User: Here are a target and a 70-residue minibinder. How does the starting design sit on it?

Target, from FRAS1-related extracellular matrix protein 2: MDASCFSLPSESTVFIPQSTYSIEEDIGELMIPVRRSGDVSQELMVICFTQHGTATGTIPTSVLSYSDYISRLEDHNSVLRFDKGETEKLCRVVVIDDSLYEQEETFNVTLSMPMGGRIGSEYPSTQITIVQDTDDRGILTSFSYLRKGC

Starting design: DPRERRAVERFVEDNRGLPDSELDERADRYADIWAHFDERAKSEGAERMKAEIRARIRELIARIRAERAQ

Model: Every structure and binding outcome here is computed, not measured. The binder leans mainly on helix 2. Its Ile33 and Phe37 cover a largely hydrophobic target patch formed by Met45, Ile47, Val79 and Met115, edged by Asp75 and His76. Binder His36 touches target His76, while Tyr30 and Trp34 meet target Met113 and Met115, respectively. Binder Arg26 and Arg29 form salt bridges with target Glu74, and Arg10, on helix 1, pairs with target Glu11.

User: For the first round, what is the expected outcome of tyrosine in place of Arg6 and asparagine in place of His36?

Model: Probably diminished binding, with no reliable pose. Arg6 only grazes target Glu11, whereas His36 rests against target His76. The smaller asparagine may cover that ring poorly, though either mutation could be responsible. The start remains the working design.

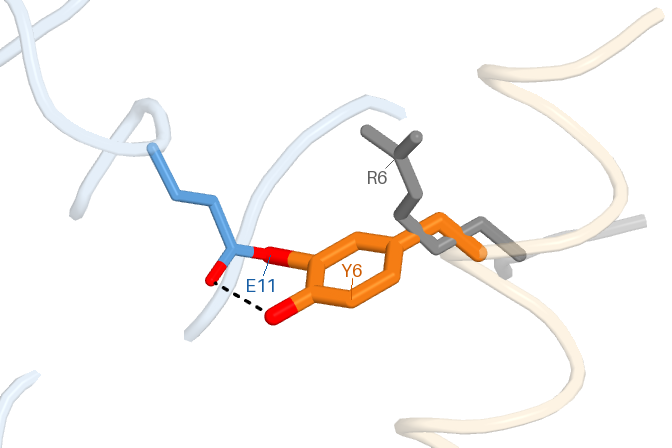
Tyrosine in place of Arg6 near target Glu11, with the old side chain gray, the new one orange and target residues blue. The close-ups each come from a single predicted structure, whose polar contacts are dashed; the discussion ignores those that don't recur across predictions.

User: Would tryptophan in place of His36, with arginine in place of Ile53, outcompete the working design?

Model: Plausibly it would, so both carry forward. Trp36 keeps the packing against target His76 and adds a hydrogen bond to it. Position 53, on helix 3, makes no lasting contact either way. The broad indole ring is the likelier contributor, although it isn't tested alone.

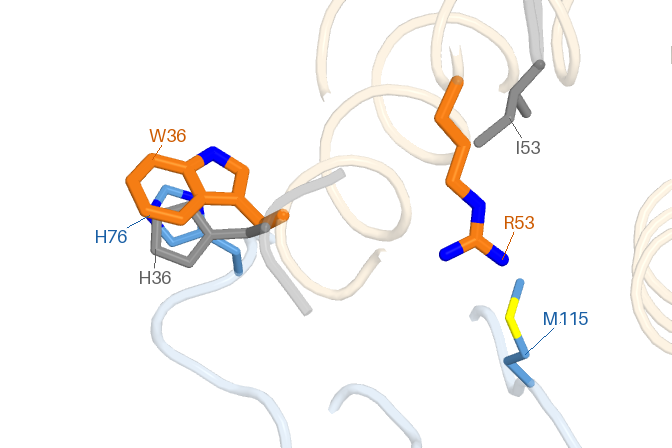
Tryptophan in place of His36 and arginine in place of Ile53, with target His76 and Met115.

User: Are glutamate in place of Arg26, leucine in place of Arg29 and leucine in place of Phe37 tolerated?

Model: No, predicted affinity falls sharply, and the pose becomes uncertain. Both arginines that pair with target Glu74 disappear, and Glu26 could repel it. Leucine also offers less surface than Phe37 to target Met45, His76 and Val79.

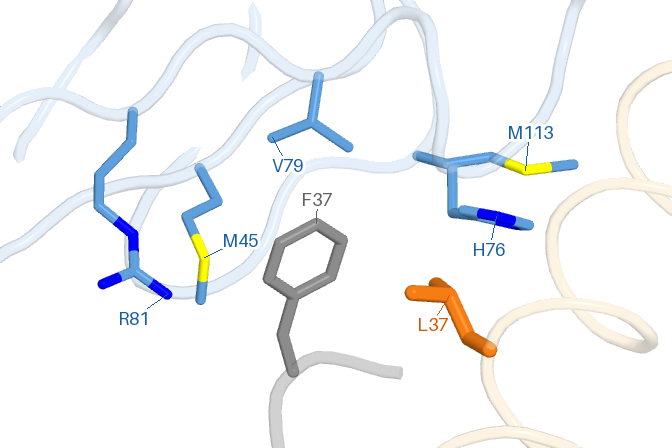
Leucine in place of Phe37, laid onto the earlier design's pose, with target Met45, His76 and Val79.

User: What verdict would you give phenylalanine in place of Arg26, leucine in place of Ile33 and tryptophan in place of Phe37?

Model: Unfavourable; modelled binding goes down, without a dependable pose. Phenylalanine cannot form Arg26's salt bridge with target Glu74. The other mutations keep hydrophobic character but alter shape, which may matter over target Ile47 and Val79.

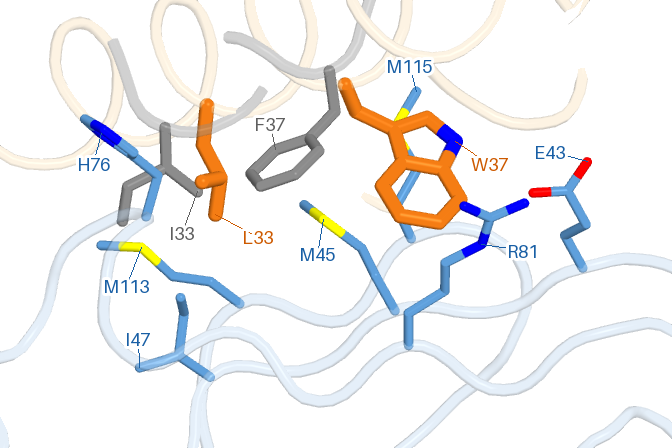
Leucine in place of Ile33 and tryptophan in place of Phe37, with target Met45, Ile47 and His76.

User: How should valine in place of Arg6, threonine in place of Arg29 and glutamate in place of Arg53 rank?

Model: Far below the working design in predicted binding, with no clear placement. Of the replaced residues, only Arg29 holds the target steadily, lying against Met113 and pairing with Glu74. Threonine lacks both its reach and its charge, making that mutation the main suspect.

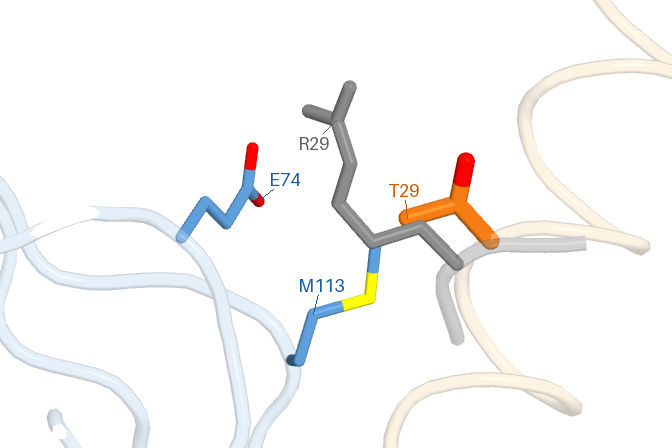
Threonine in place of Arg29, with target Glu74 and Met113.

User: Do alanine in place of Arg6, methionine in place of Ile33 and tryptophan in place of Arg53 do anything to binding?

Model: Yes, they are predicted to weaken it, leaving the pose unresolved. Only Ile33 has steady contacts, with target Ile47, Asp75 and His76. Its compact, branched shape may fit there better than flexible methionine.

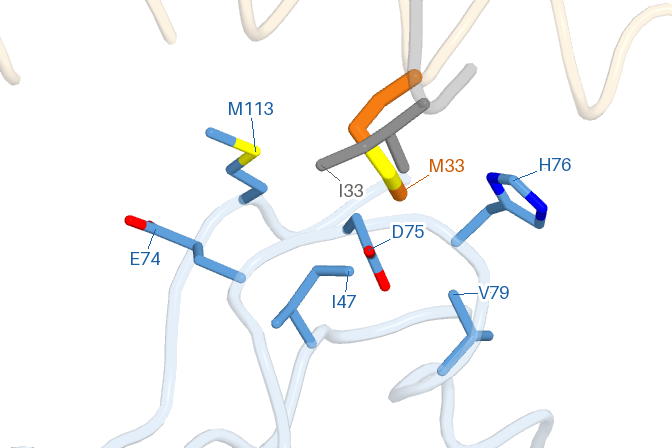
Methionine in place of Ile33, with target Ile47, Asp75 and His76.

User: What should we expect from glutamine in place of Arg10 and phenylalanine in place of Tyr30?

Model: Probably diminished binding. Gln10 trades the salt bridge with target Glu11 and the contact with Arg118 for packing on Pro114. Phe30 still meets target Met113, but binder Ile33 and Phe37 lose touch with target His76, suggesting a small shift of helix 2.

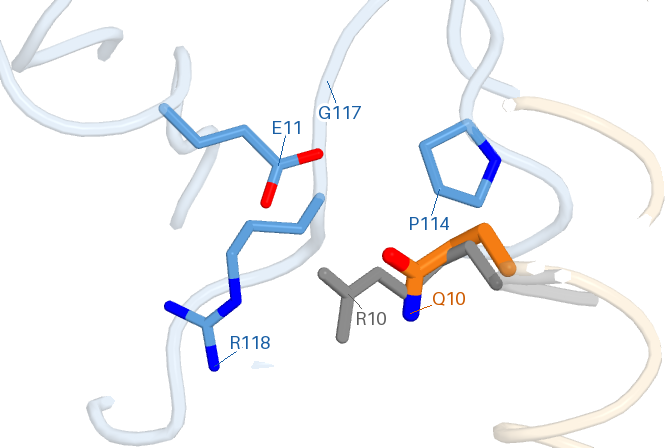
Glutamine in place of Arg10, with target Glu11, Pro114 and Arg118.

User: Would leucine in place of Tyr30, tryptophan in place of Phe37 and glutamate in place of Arg53 beat the working design?

Model: Plausibly they would lose, and no trustworthy pose emerges. Leucine removes the aromatic ring beside target Met113, while tryptophan may be awkward in Phe37's space among target Met45, His76 and Val79. Their effects can't be separated from that of Glu53.

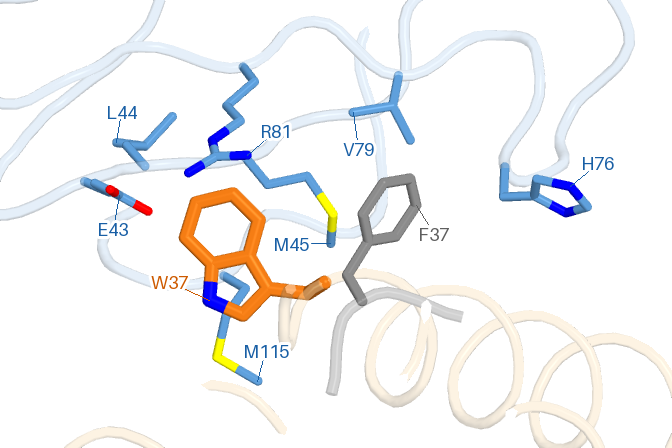
Tryptophan in place of Phe37, with target Met45, His76 and Val79.

User: Is affinity preserved with isoleucine in place of Ala7, leucine in place of Arg29 and phenylalanine in place of Ile33?

Model: No, computed affinity drops and the placement is doubtful. Ala7 has no steady contact to lose. Leucine cannot pair with target Glu74 as Arg29 does, and a rigid ring at 33 may crowd target Ile47 and Asp75.

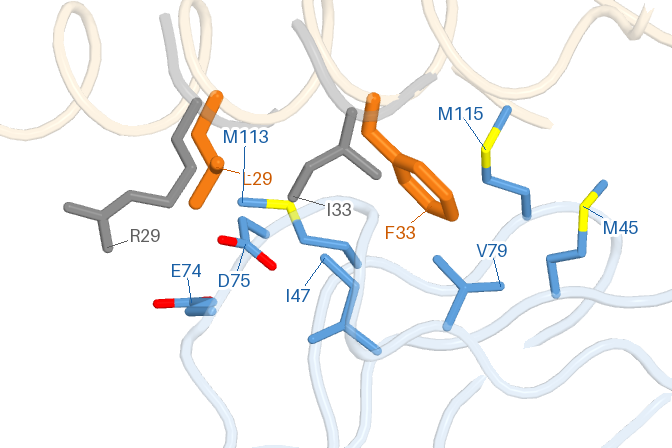
Phenylalanine in place of Ile33 and leucine in place of Arg29, with target Ile47, Glu74 and Asp75.

User: Your verdict on isoleucine in place of Arg10, tyrosine in place of Phe11 and arginine in place of Lys42?

Model: Strongly unfavourable in the prediction, with no settled pose. Isoleucine removes Arg10's salt bridge and may suit the charged surroundings of target Glu11 and Arg118 poorly. Binder Phe11 only brushes target Met113, and Arg42 keeps the positive charge that Lys42 holds near target Arg81. The size of the loss is hard to explain from these contacts.

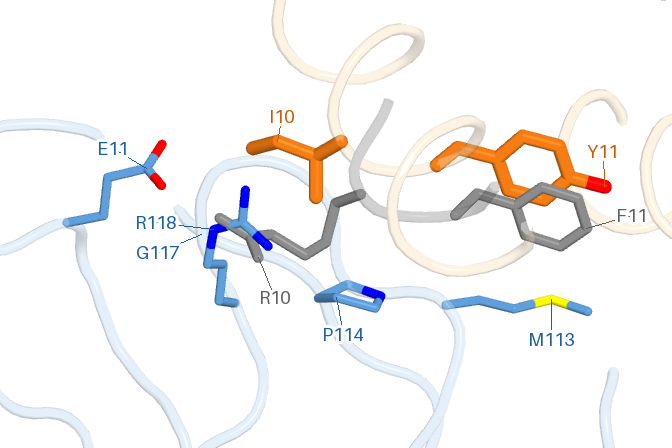
Isoleucine in place of Arg10 and tyrosine in place of Phe11, with target Glu11, Met113 and Arg118.

User: Where would phenylalanine in place of Tyr30, glutamine in place of Phe37 and isoleucine in place of Arg53 rank?

Model: Below the working design in modelled binding. Gln37 still touches target Met45 and Val79, and hydrogen-bonds to target Arg81 and the backbone of His76. Those bonds may not repay burying a polar amide where a ring sat. Phe30 keeps its contact with target Met113, and position 53 remains uninvolved.

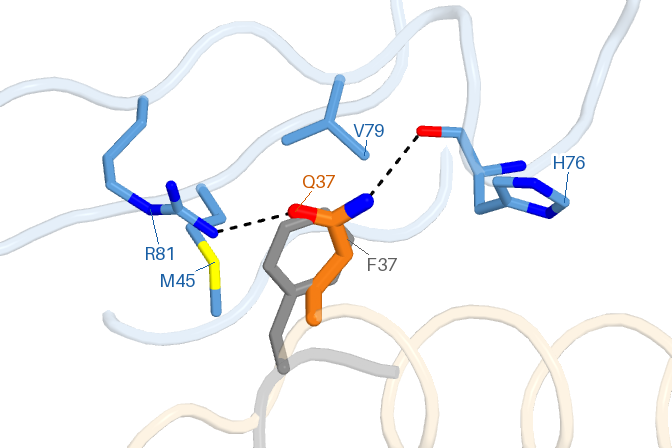
Glutamine in place of Phe37, with target Met45, His76, Val79 and Arg81.

User: Do isoleucine in place of Leu23 and phenylalanine in place of Tyr30 affect binding at all?

Model: Yes, they are expected to weaken it. Position 23, on helix 2, has no steady target contact, and either ring at 30 lies against target Met113. The contacts don't explain the decline.

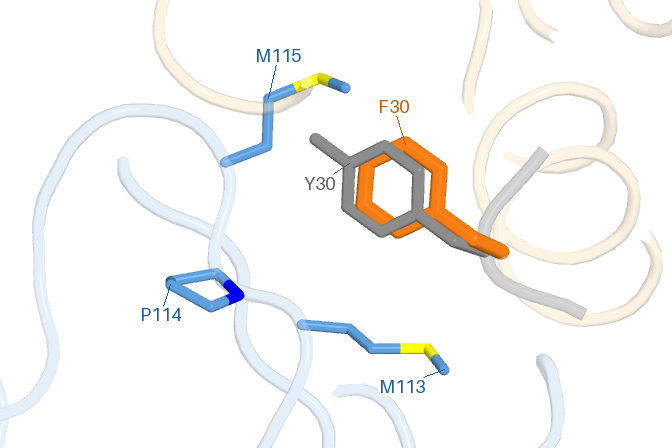
Phenylalanine in place of Tyr30, with target Met113, Pro114 and Met115.

User: What is expected of glutamine in place of Arg10, phenylalanine in place of Tyr30 and proline in place of Glu39?

Model: Probably improved binding, and all three join the working design. Gln10 gives up the salt bridge and only skims target Glu11 and Arg118. Phe30 stays on target Met113, while Ile33 loses target His76. The same pair without proline loses in round seven, so Pro39 makes the difference here. It has no steady target contact, but may stiffen the loop after helix 2.

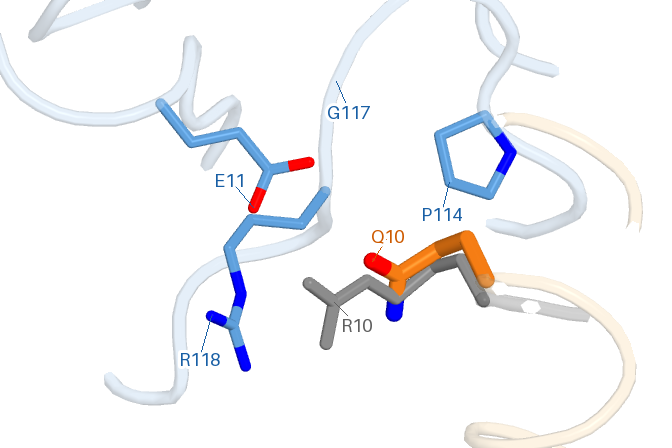
Glutamine in place of Arg10, with target Glu11, Pro114, Gly117 and Arg118.

User: Would glutamate in place of Pro2, isoleucine in place of Leu23 and methionine in place of Glu44 outcompete that design?

Model: Plausibly yes, and this round's mutations are kept. None of these positions, in helix 1, helix 2 and a loop, holds the target before or after. Binder Ile33 regains target His76, hinting at an indirect adjustment that can't be assigned to one mutation.

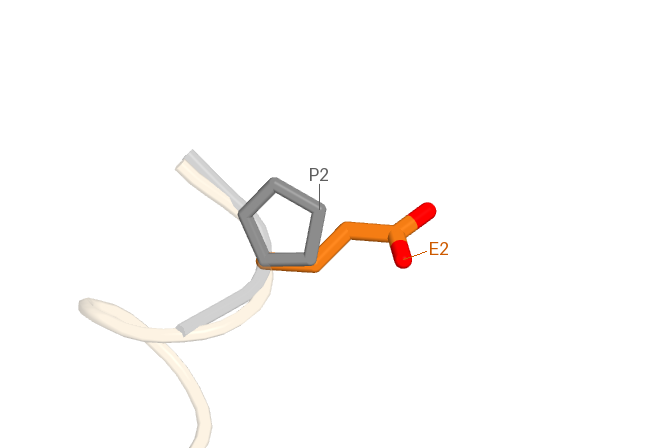
Glutamate in place of Pro2, with no target residue close enough to be drawn.

User: Are valine in place of Trp34 and proline in place of Ala46 tolerated?

Model: Yes, and predicted affinity even improves, so both are carried forward. Trp34 rests on target Met115, which Val34 hardly reaches, and position 46 in helix 3 makes no steady contact. In the new design, binder Ala7 and Phe30 lie against Met115, so removing the bulky indole may let them close in. Proline could also contribute.

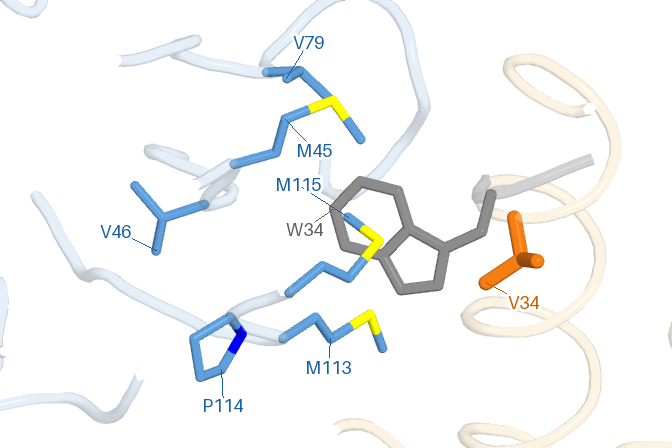
Valine in place of Trp34, with target Met45, Met113 and Met115.

User: How would you judge proline in place of Phe11 and leucine in place of Phe37?

Model: Very unfavourable; computed binding plunges and no convincing pose remains. Binder Phe11 has no steady target contact, but proline could disrupt helix 1. Leucine again removes the ring that meets target Met45, His76 and Val79. Either could account for the loss.

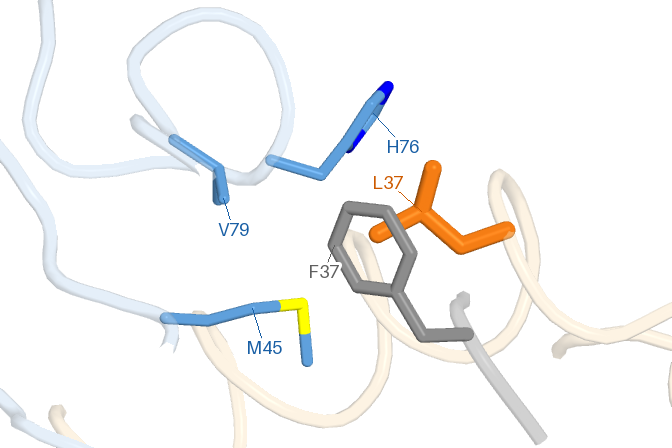
Leucine in place of Phe37, laid onto the earlier design's pose, with target Met45, His76 and Val79.

User: How do threonine in place of Ala7, histidine in place of Phe30 and methionine in place of Phe37 rank?

Model: Far below the working design in predicted binding, with an uncertain pose. Threonine and histidine bring polar groups to positions that meet target Met115 and, for Phe30, Met113. Methionine is hydrophobic but lacks Phe37's flat face. Any of these could loosen the packing.

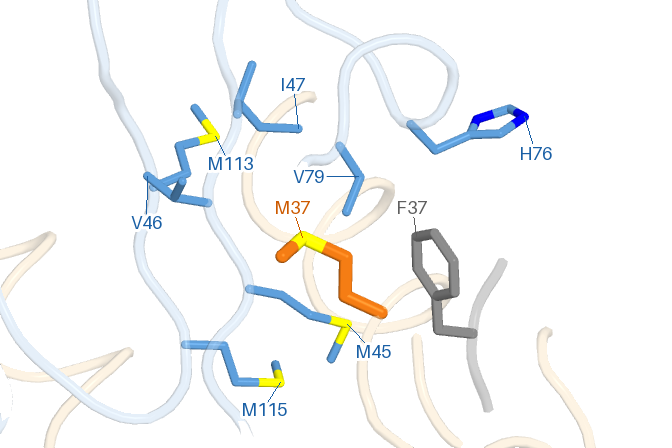
Methionine in place of Phe37, with target Met45, His76 and Val79.

User: Do arginine in place of Asp14 and valine in place of Phe37 change binding?

Model: Yes, they weaken it greatly in the prediction. Val37 touches target Met45, Val79 and Met115 but misses His76. Binder Arg29 loses target Met113, and Phe30 loses Met115. Position 14, on helix 1, merely goes from grazing target Pro114 to grazing Leu111 and Ile119. The small valine probably underfills the site, though the charge reversal may matter too.

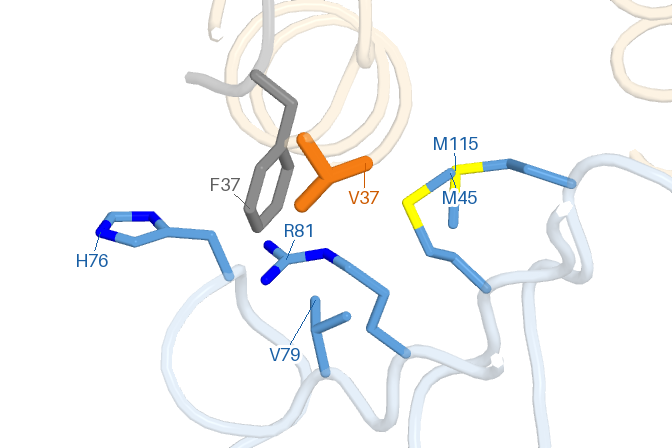
Valine in place of Phe37, with target Met45, His76, Val79 and Met115.

User: Which design comes out best?

Model: The working design from round fifteen, which combines the mutations of rounds two, thirteen, fourteen and fifteen. Its predicted binding is far better than the start's, and its interface is modelled with confidence.

Final design: DERERRAVEQFVEDNRGLPDSEIDERADRFADIVAWFDPRAKSMGPERMKAERRARIRELIARIRAERAQ

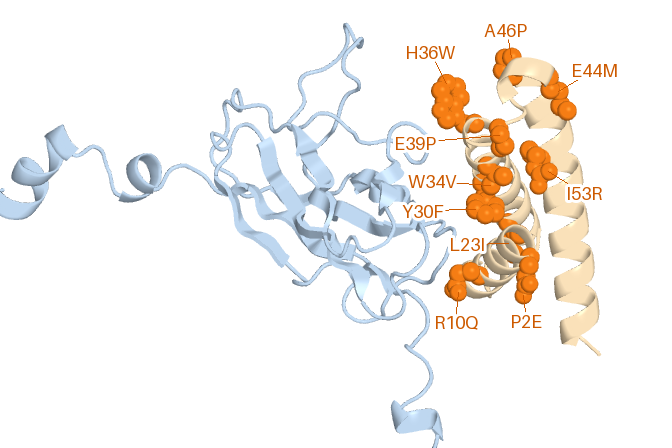
The final complex, with the target pale blue, the binder pale orange and side chains that differ from the start as orange spheres.

User: So what does this target want from a binder?

Model: The predictions favor a helix carrying closely fitted hydrophobic side chains beside positive charges. That means phenylalanine at 37 against target Met45, His76 and Val79, isoleucine at 33 against Ile47 and Asp75, and tryptophan at 36 against His76. Arginines at 26 and 29 pair with target Glu74.

Around target Met113 and Met115, they favor phenylalanine at 30, with small residues at 7 and 34. Helix 1 adds Gln10 against target Arg118 and a hydrogen bond from Arg3 to the backbone of target Glu43. The starting salt bridge to target Glu11 appears dispensable, and proline at 39 helps without a steady contact of its own.

They disfavor removing the arginines beside target Glu74, reshaping position 33, or putting a smaller, larger or polar side chain at 37. Every such variant loses in the predictions, though always alongside other mutations, so the evidence lies in the recurring pattern.